The target is a DUF6916 domain-containing protein from Alphaproteobacteria.

Target sequence: MLLLKPEDFEAWVGKQVRVATIPHAVEVTLVEVKRANYVHDLRDPFSLFFESPLGVSLIDGNYEFDCGKGGPHVIAITQLKPQGDRRVYQAVFN

Starting antibody Fv, numbered sequentially along each chain: VH: EVQLVESGGGLVQPGGSLRLSCAASGFTSDDDSFHWVRQAPGKGLEWVASIVTLNGETYYADSVKGRFTISADTSKNTAYLQMNSLRAEDTAVYYCARNKFSSFRPLHYWGQGTLVTVSS VL: DIQMTQSPSSLSASVGDRVTITCRASQSTNNILAWYQQKPGKAPKLLIYSNDTLQSGVPSRFSGSRSGTDFTLTISSLQPEDFATYYCQQRDNASFTFGQGTKVEIK

A model of the two together, with the target as the first chain:
């Protein structure tokens, strides 16, 4: 398994990303790659923030994400408080 | 074919009221939002109000909060902007706009605009 | 609250020129920008969304890019139909923020 870095996702920012769900895949948008302050540890942790329309709801869990370039990747997400007409999800990478 | 048609603009005195309509056709998404964006003569674009059709939540620019009310009738695929206590600075072309399903950031679709003139 | 500073406010150019318009966001919290073209008496049209994706039907001479909080619209070879006003736009939560606009005029 390759170690994922924030640079692996920069090309995805602003793009619709396919999420493998049943019965059909859904699309979300990667809206931010946020690097954590590396004072925490010897690693460069980061977060991905995704959003979806309100009619699409992904419960917390692991999903296969694919943007056509660099992927698919299995990514764990947590749904955050919705913002306006959008649902927001966070993936944390340690 | 996606289409947005605004109506209801006109001349009104300060303190008066107008109701704008935006009739939409060709949209099939429950997640679509309606947006009103205005443009004063010779000026830039200013967002006014939005309604999320899925849950009915509404949002307003500070400049119109308390005076304007956005609403939607999903059975008619139509949004409305009730404008009360109108002021001269509300004079503008009012555009209806919508985002494409599954992409809520940009305004993909725009109507032709309807002119509101607030003058004594 | 994100503010969009668009520059220049106007420019004069000749057919065939390369034209560059910039927008700067006040904060690095939203990295997604759209660009609109508006001709006199007409509604705005979406040109570019998601920083660099051309809307259907937009000529390939238009391109967009991002570097941090700086966003750029480029017209590689200006055509007569490109004389218009251009606006950038971000969306933060439920609000929309437009740049002040850039008027591109024929020299």
């Amino acid at each position: 398994m390759l170690l994922l870095k924030p640079e692996d996702f920069e090309a995805w920012v602003g793009k619709q990303v396919r999420v493998a769900t049943i019965p059909h895949a859904v699309e979300v948008t990667l809206v931010e790659v946020k690097r954590a302050n590396y004072v925490h540890d010897l690693r460069d942790p980061f977060s991905l923030f995704f959003e979806s329309p309100l009619g699409v709801s992904l419960i917390d869990g692991n999903y296969e994400f694919d943007c056509g370039k660099g992927g698919p990747h299995v990514i764990a997400i947590t749904q955050l408080k919705p913002q306006g007409d959008r649902r927001v999800y966070q993936a944390v990478f340690n | 074919e996606v289409q947005l048609v605004e109506s209801g603009g006109g001349l009104v005195q300060p303190g008066g009221s107008l109701r704008l309509s935006c009739a939409a056709s060709g949209f099939t998404s429950d997640d679509d939002s309606f947006h009103w964006v205005r443009q004063a003569p010779g000026k830039g674009l200013e967002w006014v109000a939005s309604i999320v059709t899925l849950n009915g939540e509404t949002y307003y620019a500070d400049s119109v909060k308390g005076r304007f009310t956005i609403s939607a009738d999903t059975s008619k695929n139509t949004a409305y902007l009730q404008m009360n206590s109108l002021r001269a600075e509300d004079t503008a072309v009012y555009y209806c706009a919508r985002n494409k399903f599954s992409s809520f950031r940009p305004l993909h679709y725009w109507g032709q605009g309807t002119l509101v003139t607030v003058s004594s | 609250d994100i503010q969009m500073t668009q520059s220049p406010s106007s420019l004069s150019a000749s057919v065939g020129d390369r034209v560059t318009i910039t927008c700067r966001a006040s904060q690095s919290t939203n990295n997604i920008l759209a660009w609109y073209q508006q001709k006199p008496g007409k509604a705005p049209k979406l040109l570019i969304y998601s920083n660099d994706t051309l809307q259907s039907g937009v000529p390939s001479r238009f391109s967009g890019s991002r570097s941090g909080t700086d966003f750029t619209l480029t017209i590689s070879s200006l055509q007569p139909e490109d004389f218009a006003t251009y606006y950038c736009q971000q969306r933060d939560n439920a609000s929309f923020t437009f740049g002040q606009g850039t008027k591109v005029e024929i020299k």

The structures and binding changes described here all come from computation, not from experiment.

Problem: Round 1 applies VH L54Y and VL N30R/R91K. How does the variant compare with the start?

Solution: It comes out ahead in the prediction, and all three edits are kept. In CDR-L1, VL N30 has no steady contact, whereas arginine lies against target V31 and forms a salt bridge with target E32, though it nears the positive target R86. In CDR-H2, VH 54 shifts from target L54 to G55. In CDR-L3, VL K91 preserves the arginine's salt bridge to target D85. The added charge pair plausibly helps, but no edit is tested alone.

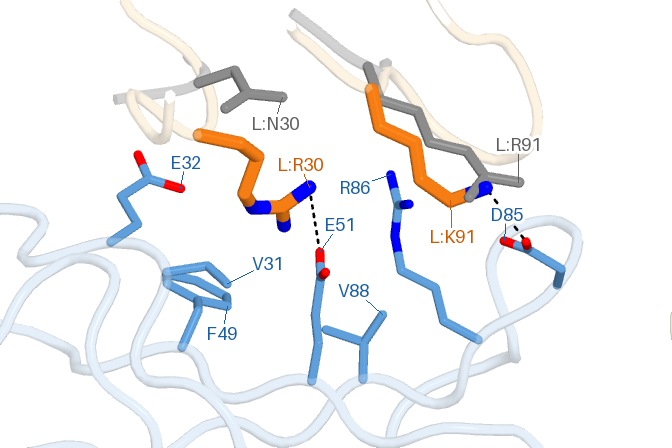
VL N30R/R91K near target V31, E32, E51, D85 and R86, with old side chains gray, new ones orange and target residues blue. These views use one predicted model apiece and draw its polar contacts as dashes; the text follows the consensus of the predictions, so the two can differ.

Problem: What happens in round 2, with VH S102L and VL N31Y/D92W?

Solution: By the model, this variant is far less likely to bind than the best design so far. VH S102, in CDR-H3, hydrogen-bonds to target Q16 and E27, which a leucine side chain cannot do. VL N31 has no steady contact, and VL D92 only grazes target R86. The variant cannot be placed confidently, so lost polarity and added bulk are only possible causes.

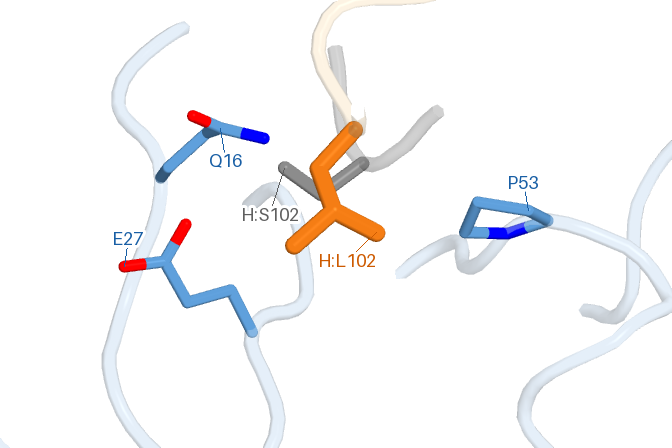
VH S102L beside target Q16, E27 and P53.

Problem: Round 3 makes a single CDR-H2 edit, VH Y59M. What does it do?

Solution: It falls behind in the prediction. Tyrosine rests against target G84 and D85 and hydrogen-bonds to the G84 backbone, while methionine keeps only the D85 contact. VL N93 gains contact with target Q83 but loses its backbone bond to target R86, and VH S102 loses its bond to target Q16. A ring tipped with a hydroxyl seems to suit this loop better.

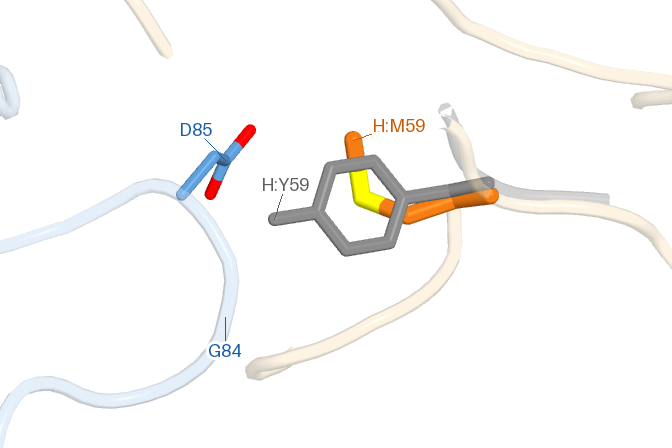
VH Y59M next to target G84 and D85.

Problem: How does VH Y59H with VL I32Q/A94Y fare in round 4?

Solution: The prediction puts it far behind, with no reliable bound arrangement. Histidine may be too short to make the bond from VH Y59 to target G84. Glutamine puts a polar group where VL I32, in CDR-L1, sits against target G14 and V31. Tyrosine adds bulk where VL A94 just brushes target D85. Any of these could be responsible.

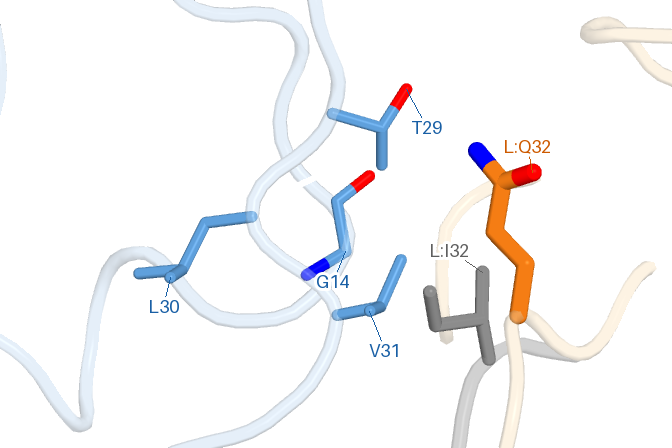
VL I32Q, laid onto the earlier design's pose, near target G14, T29 and V31.

Problem: Round 5 combines VH Y54R/F104Q with VL I32Y. Where does it land?

Solution: Binding is much less likely, by the model. VH F104, in CDR-H3, spreads across target E51, S52, P53 and R86, while VH Y54 covers target G55 and VL I32 meets target G14 and V31. Each becomes more polar, which may disrupt that packing, but the modelled complex is too uncertain to tell.

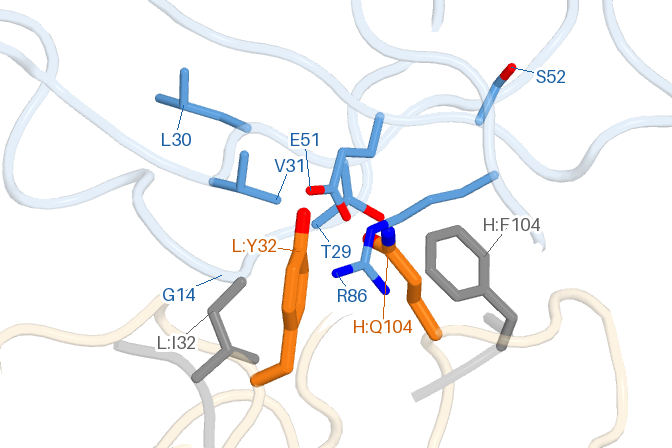
VL I32Y and VH F104Q, laid onto the earlier design's pose, near target G14, V31, E51, S52 and R86.

Problem: What follows from VH F101I/S102R and VL A94V in round 6?

Solution: This variant also trails far behind in the prediction and has no dependable placement. It removes the VH F101 ring from target P53 and V56, replaces the serine bonded to target Q16 and E27 with a long cation, and enlarges VL 94 beside target D85. Their effects cannot be separated.

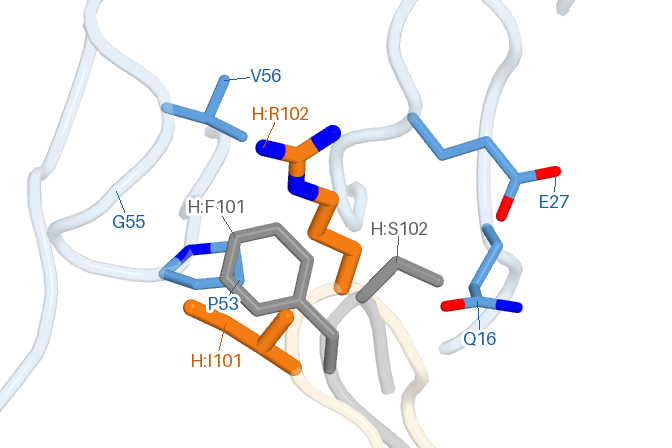
VH F101I/S102R, laid onto the earlier design's pose, near target Q16, E27, P53 and V56.

Problem: Round 7 changes only VH R105Y, in CDR-H3. What is the result?

Solution: The model finds it more likely to bind, and it becomes the best design so far. Arginine forms a salt bridge with target E51 but sits near the like-charged target R86. Tyrosine hydrogen-bonds to E51 and adds packing against target V31. The likely advantage is keeping a polar link and gaining nonpolar contact without the repulsion. Elsewhere, VH S102 trades its bond to target Q16 for a backbone bond to T29, and VL S50 loses a backbone bond to target K15.

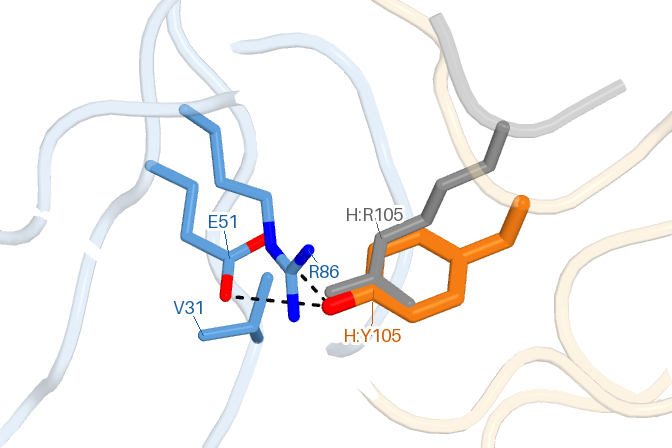
VH R105Y among target V31, E51 and R86.

Problem: How does CDR-H3 respond to VH F101I/S102F/F104W in round 8?

Solution: The variant comes out far behind in the prediction. VH I101 loses the ring's contact with target P53. VH F102 makes a backbone bond to target Q16 but gives up the serine's contacts with target E27, T29 and P53. VH W104 keeps the phenylalanine's partners and adds target T29, and VL R66 gains a salt bridge to target E10. These gains apparently do not cover the losses.

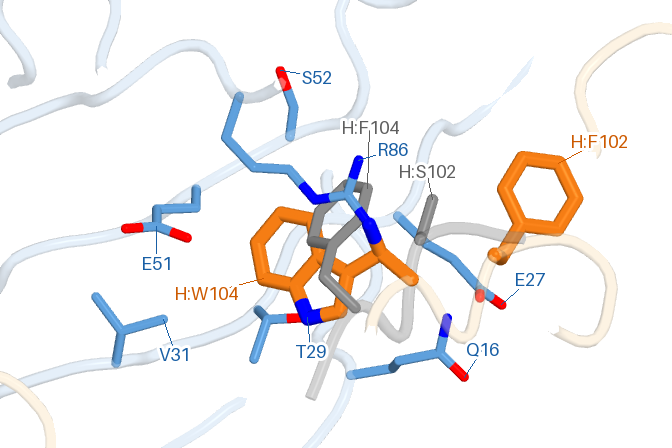
VH S102F/F104W near target Q16, E27, T29, E51, S52 and R86.

Problem: Round 9 edits the same positions with VH F101I/S102R/F104Q. How does this set do?

Solution: By the model, it is less likely to bind than the best design so far. VH I101 again has no steady partner, and VH R102 exchanges the serine's contacts for a backbone bond to target Q16. VH Q104 stays against target P53 and R86 and hydrogen-bonds to R86, but leaves E51 and S52. VL N93 loses its own bond to target R86. The loop seems to fit less closely overall.

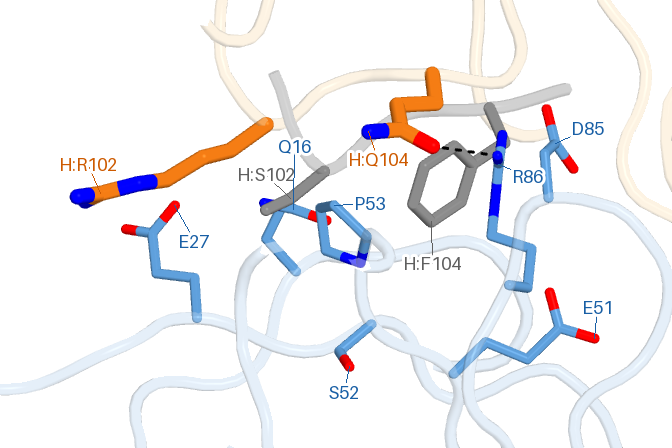
VH S102R/F104Q near target Q16, E27, E51, P53 and R86.

Problem: What do VH F101L/F104W and VL R30Y bring in round 10?

Solution: They bring a large setback in the prediction, with no trustworthy complex. VL R30, lying against target V31, now forms salt bridges with target E32 and E51, which neutral tyrosine cannot replace. That loss may matter, but the VH rings at 101 and 104, both touching target P53, change too.

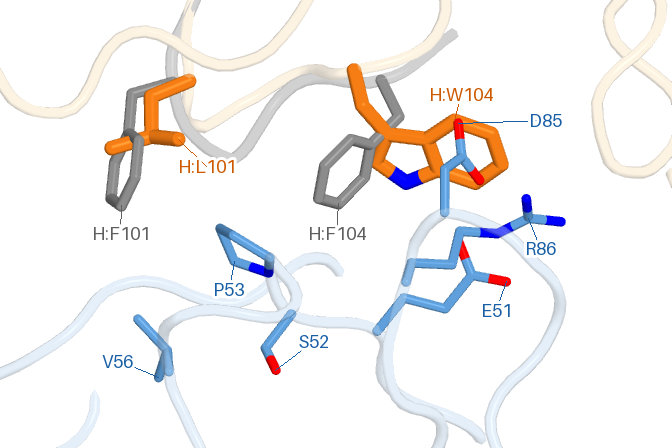
VH F101L/F104W, laid onto the earlier design's pose, near target E51, P53, V56 and R86.

Problem: Round 11 applies VH Y54L/K100N/Y105H. Where does it stand?

Solution: It stands far behind in the prediction, and its position on the target is unresolved. VH 54 loses the ring that now touches target L54 and G55, and histidine may not span target V31 and E51 as VH Y105 does. VH K100 has no steady target contact, so any effect there could be indirect.

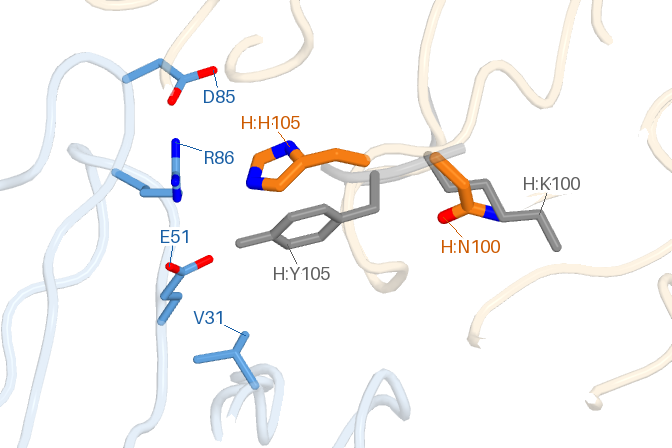
VH K100N/Y105H, laid onto the earlier design's pose, near target V31, E51, D85 and R86.

Problem: What comes of the charged residues in round 12, VH Y54R/S102D/S103K?

Solution: The model rates binding as far less likely. VH R54 keeps target L54 but leaves G55. VH D102 makes only a backbone bond to target Q16, perhaps repelled by target E27. VH K103 merely skims target Q16, which the serine packs against, and R86. VH F104 shifts from target S52 and P53 to V31, and VL R30 loses target E32. None of the new charges finds a salt bridge.

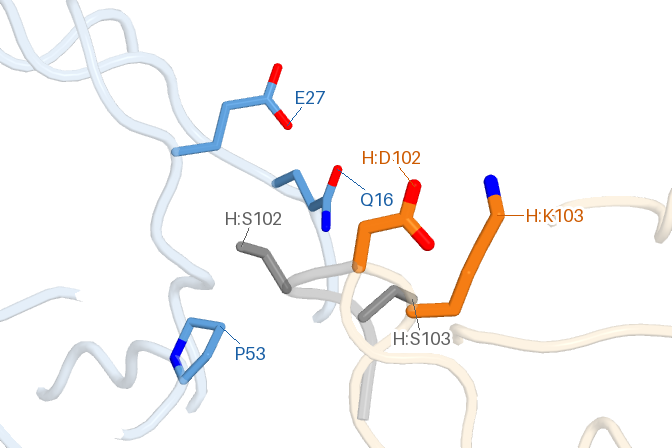
VH S102D/S103K beside target Q16, E27 and P53.

Problem: In round 13, what does VH Y105A do alone?

Solution: It drops the design far behind in the prediction, leaving no convincing bound structure. Alanine can neither bond to target E51 through its side chain nor match the ring's reach to target V31. Since it is also uncharged, tyrosine's advantage over arginine probably involves more than removing a charge.

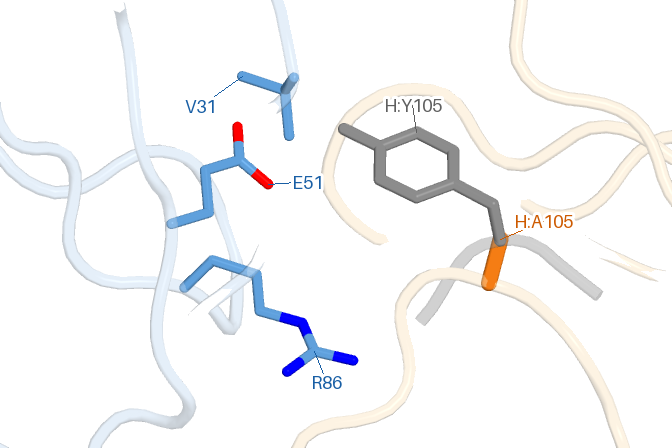
VH Y105A near target V31, E51 and R86.

Problem: Round 14 makes the CDR-L3 edit VL N93Y. How does it compare?

Solution: It is much less likely to bind, by the model. Tyrosine gives up the backbone bond to target R86 but hydrogen-bonds to target E51 and packs against E51, Q83, R86 and V88. VL S50 and R66 also gain links to target K15 and E10, respectively. However, VH S102 loses target E27 and T29, and VH F104 loses target S52. The ring may displace CDR-H3, though the contacts do not fully explain so large a drop.

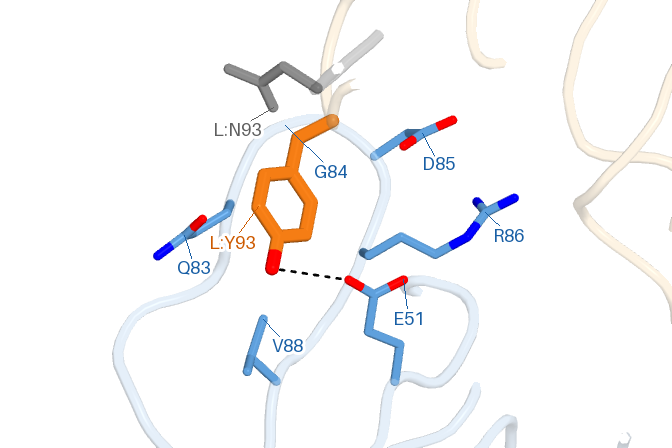
VL N93Y among target E51, Q83, R86 and V88.

Problem: What is the outcome of VH S33T/F104L with VL A94V in round 15?

Solution: It moves ahead in the prediction, and the edits are kept. VH 33, in CDR-H1, has no steady contact before or after. VH L104 still covers target S52, P53 and R86 but releases E51, while VL V94 packs against target D85, which alanine only brushes. VL S50 regains its backbone bond to target K15, although VH F101 loses target P53 and VH S102 loses target T29. A snugger fit is possible, but the contacts single out no edit.

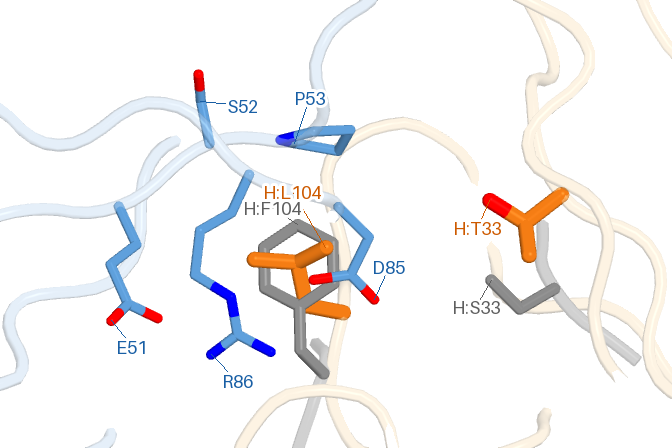
VH S33T/F104L with target E51, S52, P53, D85 and R86.

The best design overall carries VH S33T/L54Y/F104L/R105Y and VL N30R/R91K/A94V. It comes out far ahead of the start in the prediction, with moderate confidence in its interface.

Final sequence: VH: EVQLVESGGGLVQPGGSLRLSCAASGFTSDDDTFHWVRQAPGKGLEWVASIVTYNGETYYADSVKGRFTISADTSKNTAYLQMNSLRAEDTAVYYCARNKFSSLYPLHYWGQGTLVTVSS VL: DIQMTQSPSSLSASVGDRVTITCRASQSTRNILAWYQQKPGKAPKLLIYSNDTLQSGVPSRFSGSRSGTDFTLTISSLQPEDFATYYCQQKDNVSFTFGQGTKVEIK

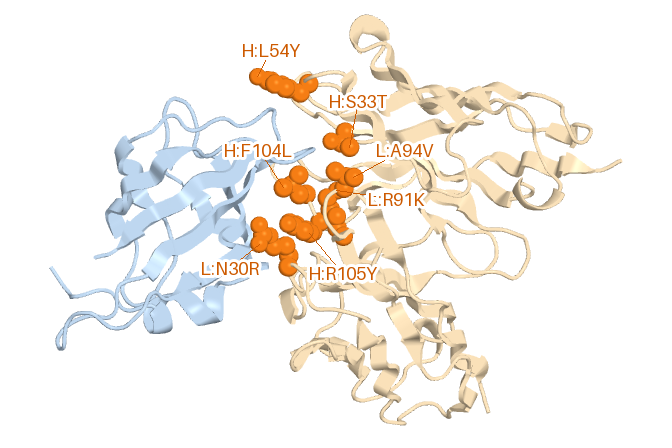
The final complex, with the target pale blue, the binder pale orange and side chains that differ from the start as orange spheres.

For this target, the predictions favor tyrosine at VH 105, hydrogen-bonding to target E51 and R86, tyrosine over methionine at VH 59, and asparagine over tyrosine at VL 93. Single edits support these choices.

With less direct evidence, they favor nonpolar packing from VH L104 on target S52, P53 and R86, VH F101 on target V56, VH Y54 on target L54 and G55, VL I32 on target G14, and VH V52 and VL V94 on target D85. Small, polar VH S102 suits target Q16 and E27. Charges appear useful where they have partners: VL R30 with target E32 and E51, VL K91 with target D85, and VL D52 with target K15, supported by VL S50 and T53.

The predictions argue against alanine at VH 105 and a tyrosine ring at VL 93. They also discourage bulk or charge at VH 102 and removing the ring at VH 101, although those edits always come with others.